# Fitting a minibinder to the helices of YfbV

How does a small protein grip a surface where oily side chains lie among charges and amides? It has to cover the hydrocarbon without stranding polar groups away from water. That was the problem posed by a helical site on the UPF0208 membrane protein YfbV from Ferrimonas.

Target sequence: MQLIERLHEGHRYMKAWPLHPVLAGRFPEERVIRATRFGLRWLPVVAMLGLAFQISAMGSEILPVALAQAMLIISIPLQGLYWLGWRSVQPLPLPVLNWCKEVRARLVEAGCEVAPLMPQSQYRHMACLLERAFRRLDDAFWCDH

Starting binder, 63 residues with two helices: SLEAELFAKMLKRFLESIIETNALFKEGKETGDMEEAYKEIAKVFIQTFKDLHSIFIDFVNAQ

Predicted starting complex, target first:
Amino acid sequence: MQLIERLHEGHRYMKAWPLHPVLAGRFPEERVIRATRFGLRWLPVVAMLGLAFQISAMGSEILPVALAQAMLIISIPLQGLYWLGWRSVQPLPLPVLNWCKEVRARLVEAGCEVAPLMPQSQYRHMACLLERAFRRLDDAFWCDH
Amino acid sequence: SLEAELFAKMLKRFLESIIETNALFKEGKETGDMEEAYKEIAKVFIQTFKDLHSIFIDFVNAQ
């Protein structure tokens, strides 16, 4: 249950994270999200090919071992989702929180209604803030910050 | 691409794990000692998981 909830939160965070060039150099999230999506798409195919190879090479007696090995490779994109779920609920480090406060201040200045950031604000709250900010704030702001 | 490099490293390690596992399984069948073969394969799986996890963590922490 805790594992499944963490994977679901990871999936939500992956969908919420804005894929914008400004963020790519500041946070690992885009790299992890792209790798996780790629792995979820293609590593099941690799697992099935590995399974088929092991059965062809060793016969059907290896099936329990081959299934366990296929599960090993499939576990990798699940680690990506788990990390994203864990990351999304972590409190923002103070430098990141202060940067988010600056982004929020510009959104408020631009006339947007934005809830105040709390000391315990999490990465998922930053993701929502930044998605809105990339839609409302111009490139000059992002170049300065 | 960074995804392609990650994928290549993981695929290489996965293929090495398959080769190691197949060799151990074949040895167990030839000697008749499958219990020892499964114990050695379990060690390979534990090490493979550790290696794949390390590759992933290195990717996450890349600057």

Every structure here was predicted, and every change in binding was a model's judgment of those structures, with nothing measured. Each step made substitutions in the binder, starting from the best design so far and being compared with it.

## Step 1

The substitutions p.Ile18Leu + p.Thr48Ile + p.Phe49Asn ranked lower and were dropped. Binder Phe49 had rested against target Leu72 and Gln79, whereas the small, polar asparagine only grazed Leu72, as did the new Ile48. Binder Leu18 lost target Phe53. Thinner packing was the likely cost.

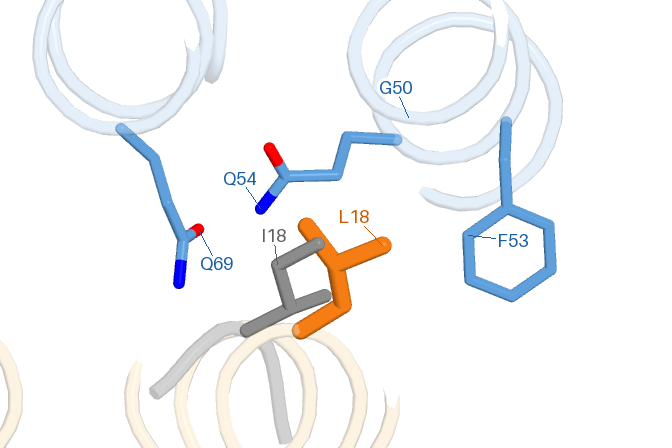
The p.Ile18Leu substitution, old side chain gray and new orange, with target Phe53, Gln54 and Gln69 in blue. Only one of the repeated predictions is pictured each time, with dashes for its possible hydrogen bonds; only those that persist from model to model count as bonds in the text.

## Step 2

The pair p.Phe45Val + p.Phe59Ala was predicted to be beneficial and was carried forward. Binder Val45 gave up most of the ring's packing around target Val65 and Leu72, and Ala59 let go of target Arg31 and Ala35. Elsewhere, binder Leu6 and Leu52 gained packing, and Thr21 hydrogen-bonded to target Gln54. Perhaps less bulk let the helices settle.

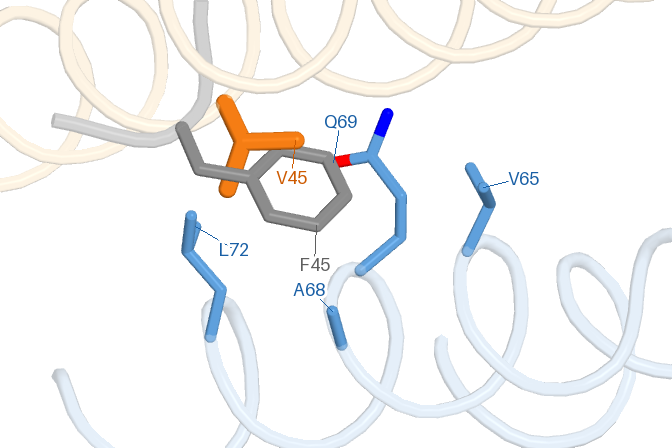
Binder p.Phe45Val beside target Val65, Ala68, Gln69 and Leu72.

## Step 3

With p.Glu3Tyr + p.Phe7Tyr + p.Ser17Arg, the modelled interaction got far weaker, and the set was discarded. The binder lost its salt bridge from Glu3 to target Arg34 and its hydrogen bonds from Ser17 to target Gln69. Its ring at position 7, now bearing a hydroxyl, traded target Val46 for Trp42.

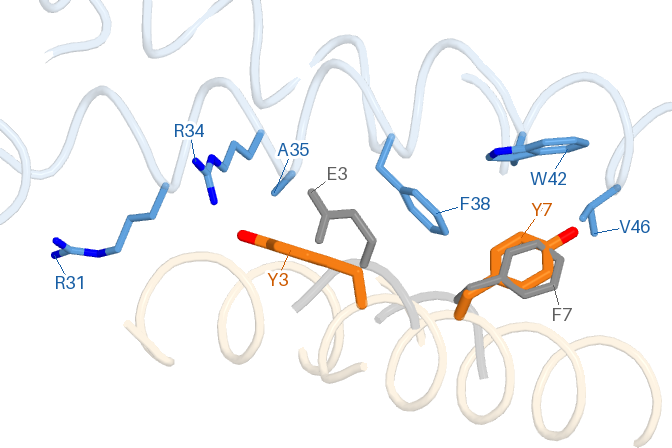
Binder p.Phe7Tyr + p.Glu3Tyr with target Arg34, Phe38, Trp42 and Val46.

## Step 4

Next, p.Lys29Trp + p.Ala62Glu ranked worse and was set aside. Tryptophan lay against target Glu61 but could not pair with its charge as lysine had. Binder position 62 also lost its backbone hydrogen bond to target Arg31. Either loss could have mattered.

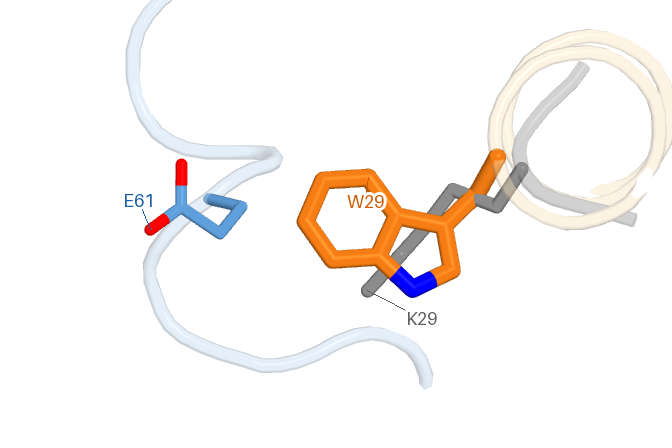
Binder p.Lys29Trp next to target Glu61.

## Step 5

The variant p.Phe14Ile + p.Phe56Trp + p.Ala59Phe was predicted to bind better and became the best design so far. Binder Trp56 extended its packing to target Val32 and Gln79, and its ring NH, which phenylalanine lacks, allowed a hydrogen bond to the backbone of target Ile76. The returning Phe59 covered target Arg31, Val32 and Ala35, while Ile14 sat on target Leu72 and Ile73. No single substitution could be credited.

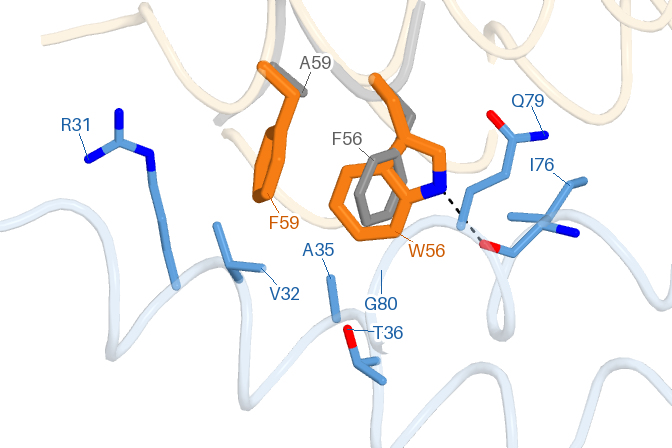
Binder p.Phe56Trp + p.Ala59Phe near target Arg31, Val32, Ile76 and Gln79, with the old binder laid onto the new pose.

## Step 6

The combination p.Glu3His + p.Ile14Leu was predicted to be neutral and was not kept. Leucine met target Leu72 and Ile73 just as its isomer had. Binder His3 exchanged a salt bridge for packing on target Ala35 and Phe38, suggesting that the charge was replaceable.

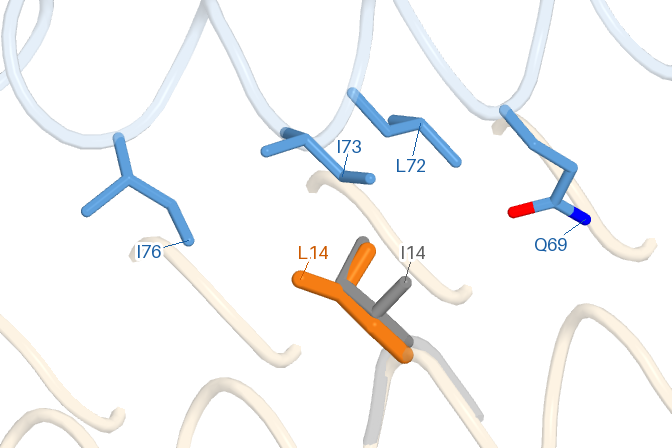
Binder p.Ile14Leu among target Gln69, Leu72, Ile73 and Ile76.

## Step 7

After p.Trp56Phe + p.Gln63Asp, the design ranked lower, so Trp56 stayed. Phenylalanine reached target Trp83 but lost Ala35 and Ile76, including the backbone hydrogen bond. Binder position 63 made no lasting contact in either form, making the smaller ring the likelier cause.

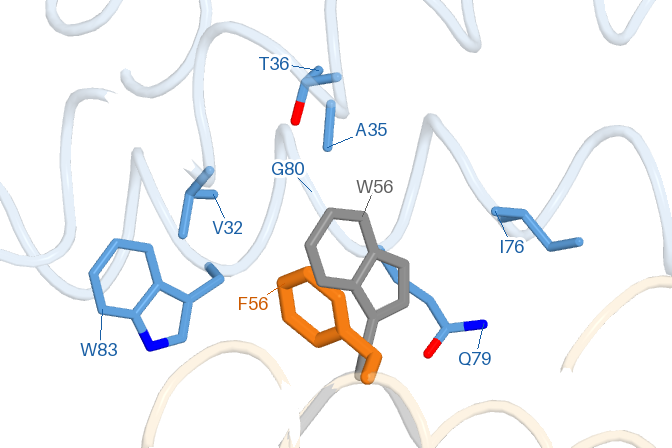
Binder p.Trp56Phe with target Ala35, Ile76 and Trp83.

## Step 8

The set p.Glu3Asp + p.Phe7Ala + p.Phe25Gln was predicted to be strongly deleterious and was rejected. Binder Phe7 had spanned target Ala35, Phe38, Gly39 and Leu43, but alanine reached only Phe38. Binder Gln25 left target Glu61 and Ile62 for Met58, Asp3 lacked the salt bridge, and the pose shifted. Removing both rings plausibly loosened the first helix.

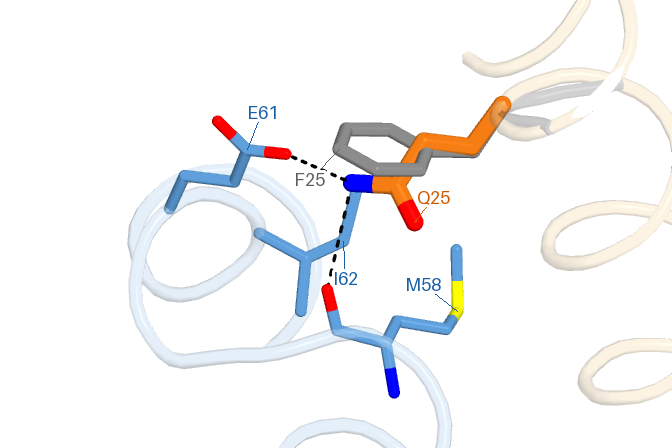
Binder p.Phe25Gln near target Met58, Glu61 and Ile62, with the old binder overlaid on the new pose.

## Step 9

With p.Met10Ala + p.Ser17Thr + p.His53Gln, the ranking hardly moved, and nothing was carried forward. Binder Ala10 still touched target Ile76. Binder Thr17 lost serine's hydrogen bonds to target Gln69, but binder Asn22 picked up that partner, and Gln53 made a backbone hydrogen bond with target Gln79, possibly compensating.

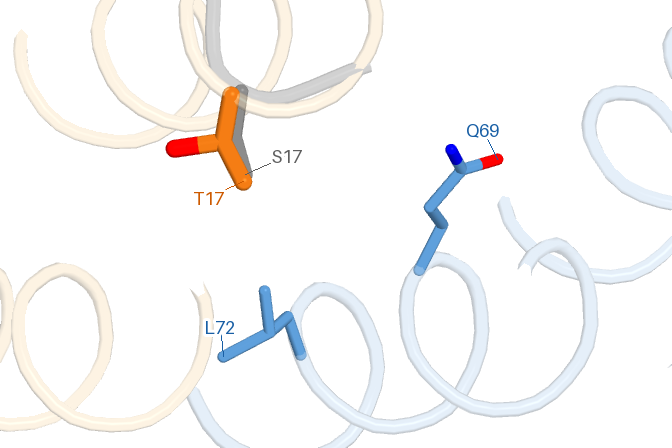
Binder p.Ser17Thr beside target Gln69 and Leu72.

## Step 10

The variant p.Ile14Trp + p.Leu15Gly + p.Trp56Phe ranked about level and was not adopted. Binder position 56 again lost its bond to target Ile76. This time, binder Trp14 hydrogen-bonded to target Gln69 and reached Val46, which may have offset that loss. Binder position 15 stayed off the interface.

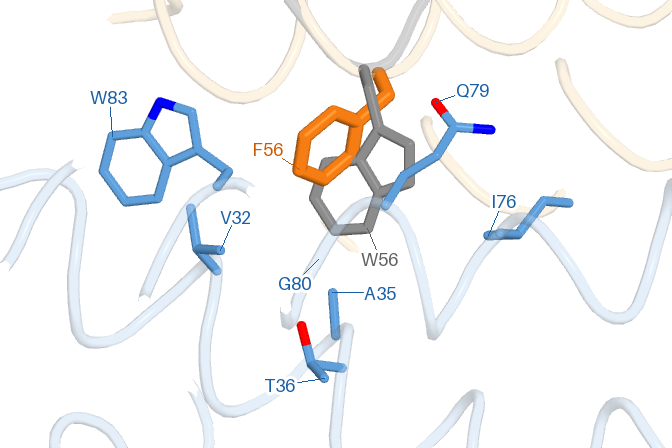
Binder p.Trp56Phe among target Val32, Ile76, Gln79 and Trp83.

## Step 11

The pair p.Glu3Val + p.Phe49Leu was predicted to be neutral, leaving the best design so far in place. Binder Val3 touched target Ala35 instead of pairing with Arg34. Binder Leu49 released target Ser75 and Gln79 but held Leu72, apparently the more useful contact.

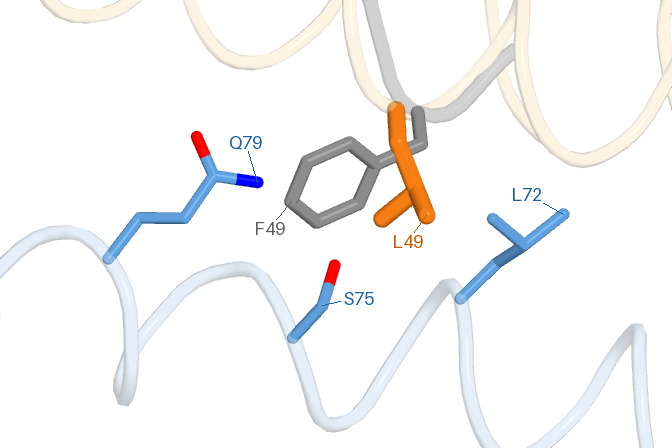
Binder p.Phe49Leu with target Leu72, Ser75 and Gln79.

## Step 12

The design carrying p.Thr21Asn + p.Phe25Tyr + p.Asn61Asp was predicted to bind worse and was dropped. Binder Asn21 added a hydrogen bond to target Gln54, and Tyr25 bonded to the backbone of target Met58, while binder Asp61 had no stable partner. However, the binder shifted and its Phe7 left target Ala35, Gly39 and Leu43, perhaps outweighing the new bonds.

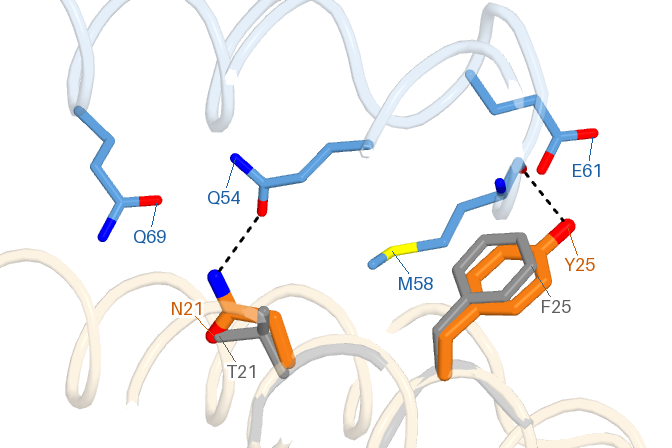
Binder p.Phe25Tyr + p.Thr21Asn near target Gln54, Met58, Glu61 and Gln69, with the old binder overlaid on the new pose.

## Step 13

Introducing p.Met10Glu + p.Ser17His left the modelled interaction about as strong, and neither was kept. Binder Glu10 still packed against target Ile76, presumably through its methylene groups. Binder His17 traded hydrogen bonds with target Gln69 for contact with Leu72.

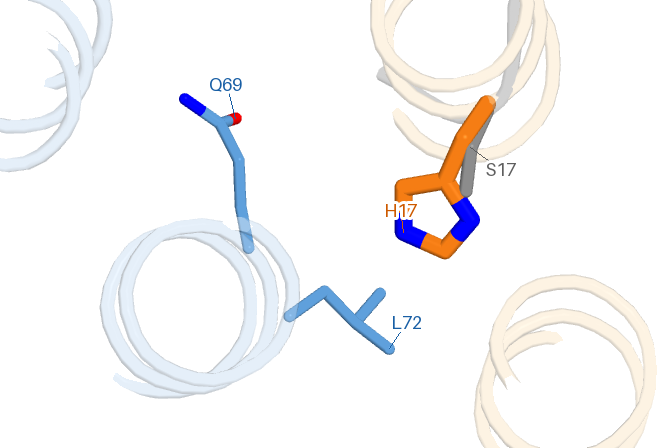
Binder p.Ser17His beside target Gln69 and Leu72.

## Step 14

The substitutions p.Leu6Gln + p.Asn22Ile ranked far lower and were discarded. Binder Ile22 packed against target Phe53, Gln54 and Met58 but could not keep asparagine's hydrogen bond to Gln54. The pose moved, costing binder Glu3 and Phe7 contacts. Since binder Leu6 had only brushed target Ala35, position 22 was the stronger suspect.

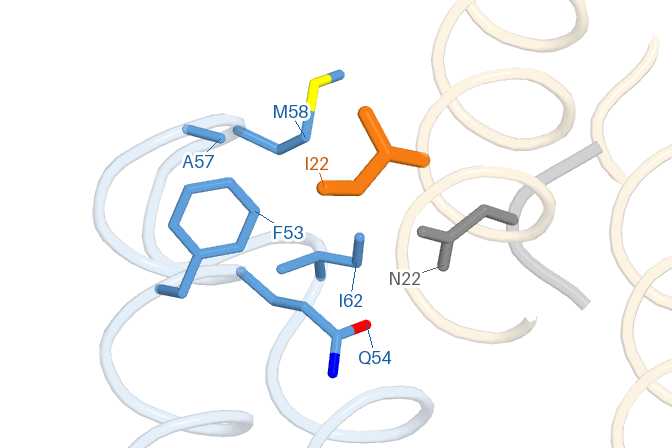
Binder p.Asn22Ile among target Phe53, Gln54 and Met58.

## Step 15

The set p.Ile14Glu + p.Phe49Thr + p.Phe59Tyr was predicted to be deleterious and was not retained. Binder Tyr59 preserved the ring's packing and added a hydrogen bond to the backbone of target Arg31. But binder positions 14, 49 and 52 all loosened their hold on target Leu72, and a charge now lay against target Ile73, probably a poor match for this oily patch.

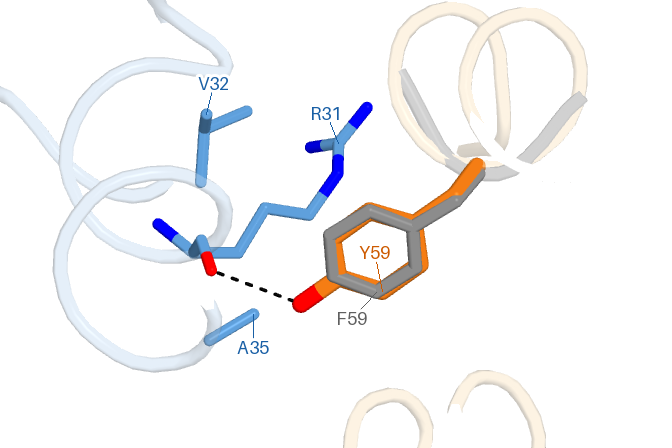
Binder p.Phe59Tyr with target Arg31, Val32 and Ala35.

## Step 16

The variant p.Ile14Val + p.Tyr38Arg + p.Ile41Val ranked about the same and was not taken up. Binder Val14 kept target Ile73 but lost Leu72. Binder Arg38 lost target Val65, which binder Val41 still covered, perhaps sufficiently.

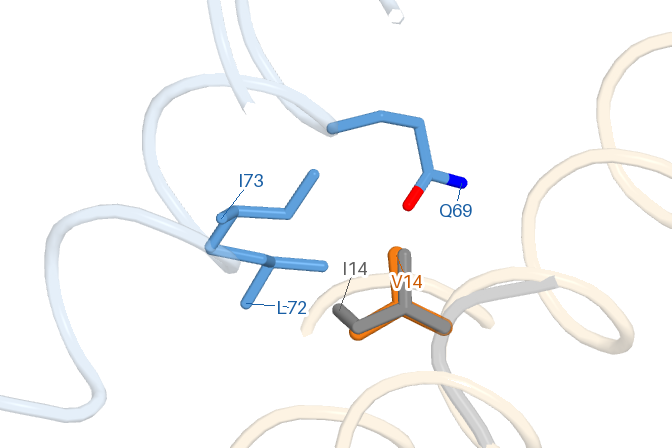
Binder p.Ile14Val near target Gln69, Leu72 and Ile73.

## What the predictions favored

The overall best design came from step 5 and ranked far higher than the start. It carried p.Phe14Ile + p.Phe45Val + p.Phe56Trp, with Phe59 removed and then restored.

Final sequence: SLEAELFAKMLKRILESIIETNALFKEGKETGDMEEAYKEIAKVVIQTFKDLHSIWIDFVNAQ

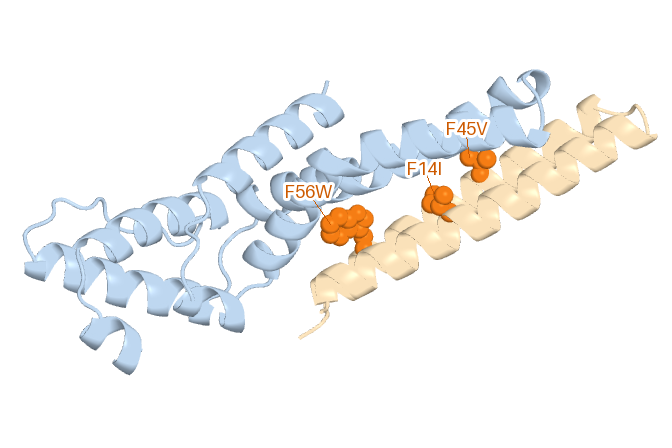
The final complex, target pale blue and binder pale orange, with side chains that differ from the start as orange spheres.

Because substitutions always came in groups, the preferences at each position remained inferences. The predictions favored aromatic anchors on the binder: Phe7 against target Ala35 and Phe38, Phe25 against target Glu61 and Ile62, and Trp56 bonded to the backbone of target Ile76. Around target Leu72 and Ile73, they favored hydrophobic residues at binder position 14, a compact valine at 45, and phenylalanine or leucine at 49. Binder Phe59 covered target Arg31, though one improvement came without it.

The polar pairs that seemed worth keeping were binder Asn22 with target Gln54 and binder Lys29 with target Glu61. Binder positions 3, 10, 17 and 38 tolerated some change. The predictions argued against shrinking or hydroxylating the rings at 7 and 25, putting small polar residues at 49, and replacing the polar partners at 22 and 29 with hydrophobic bulk.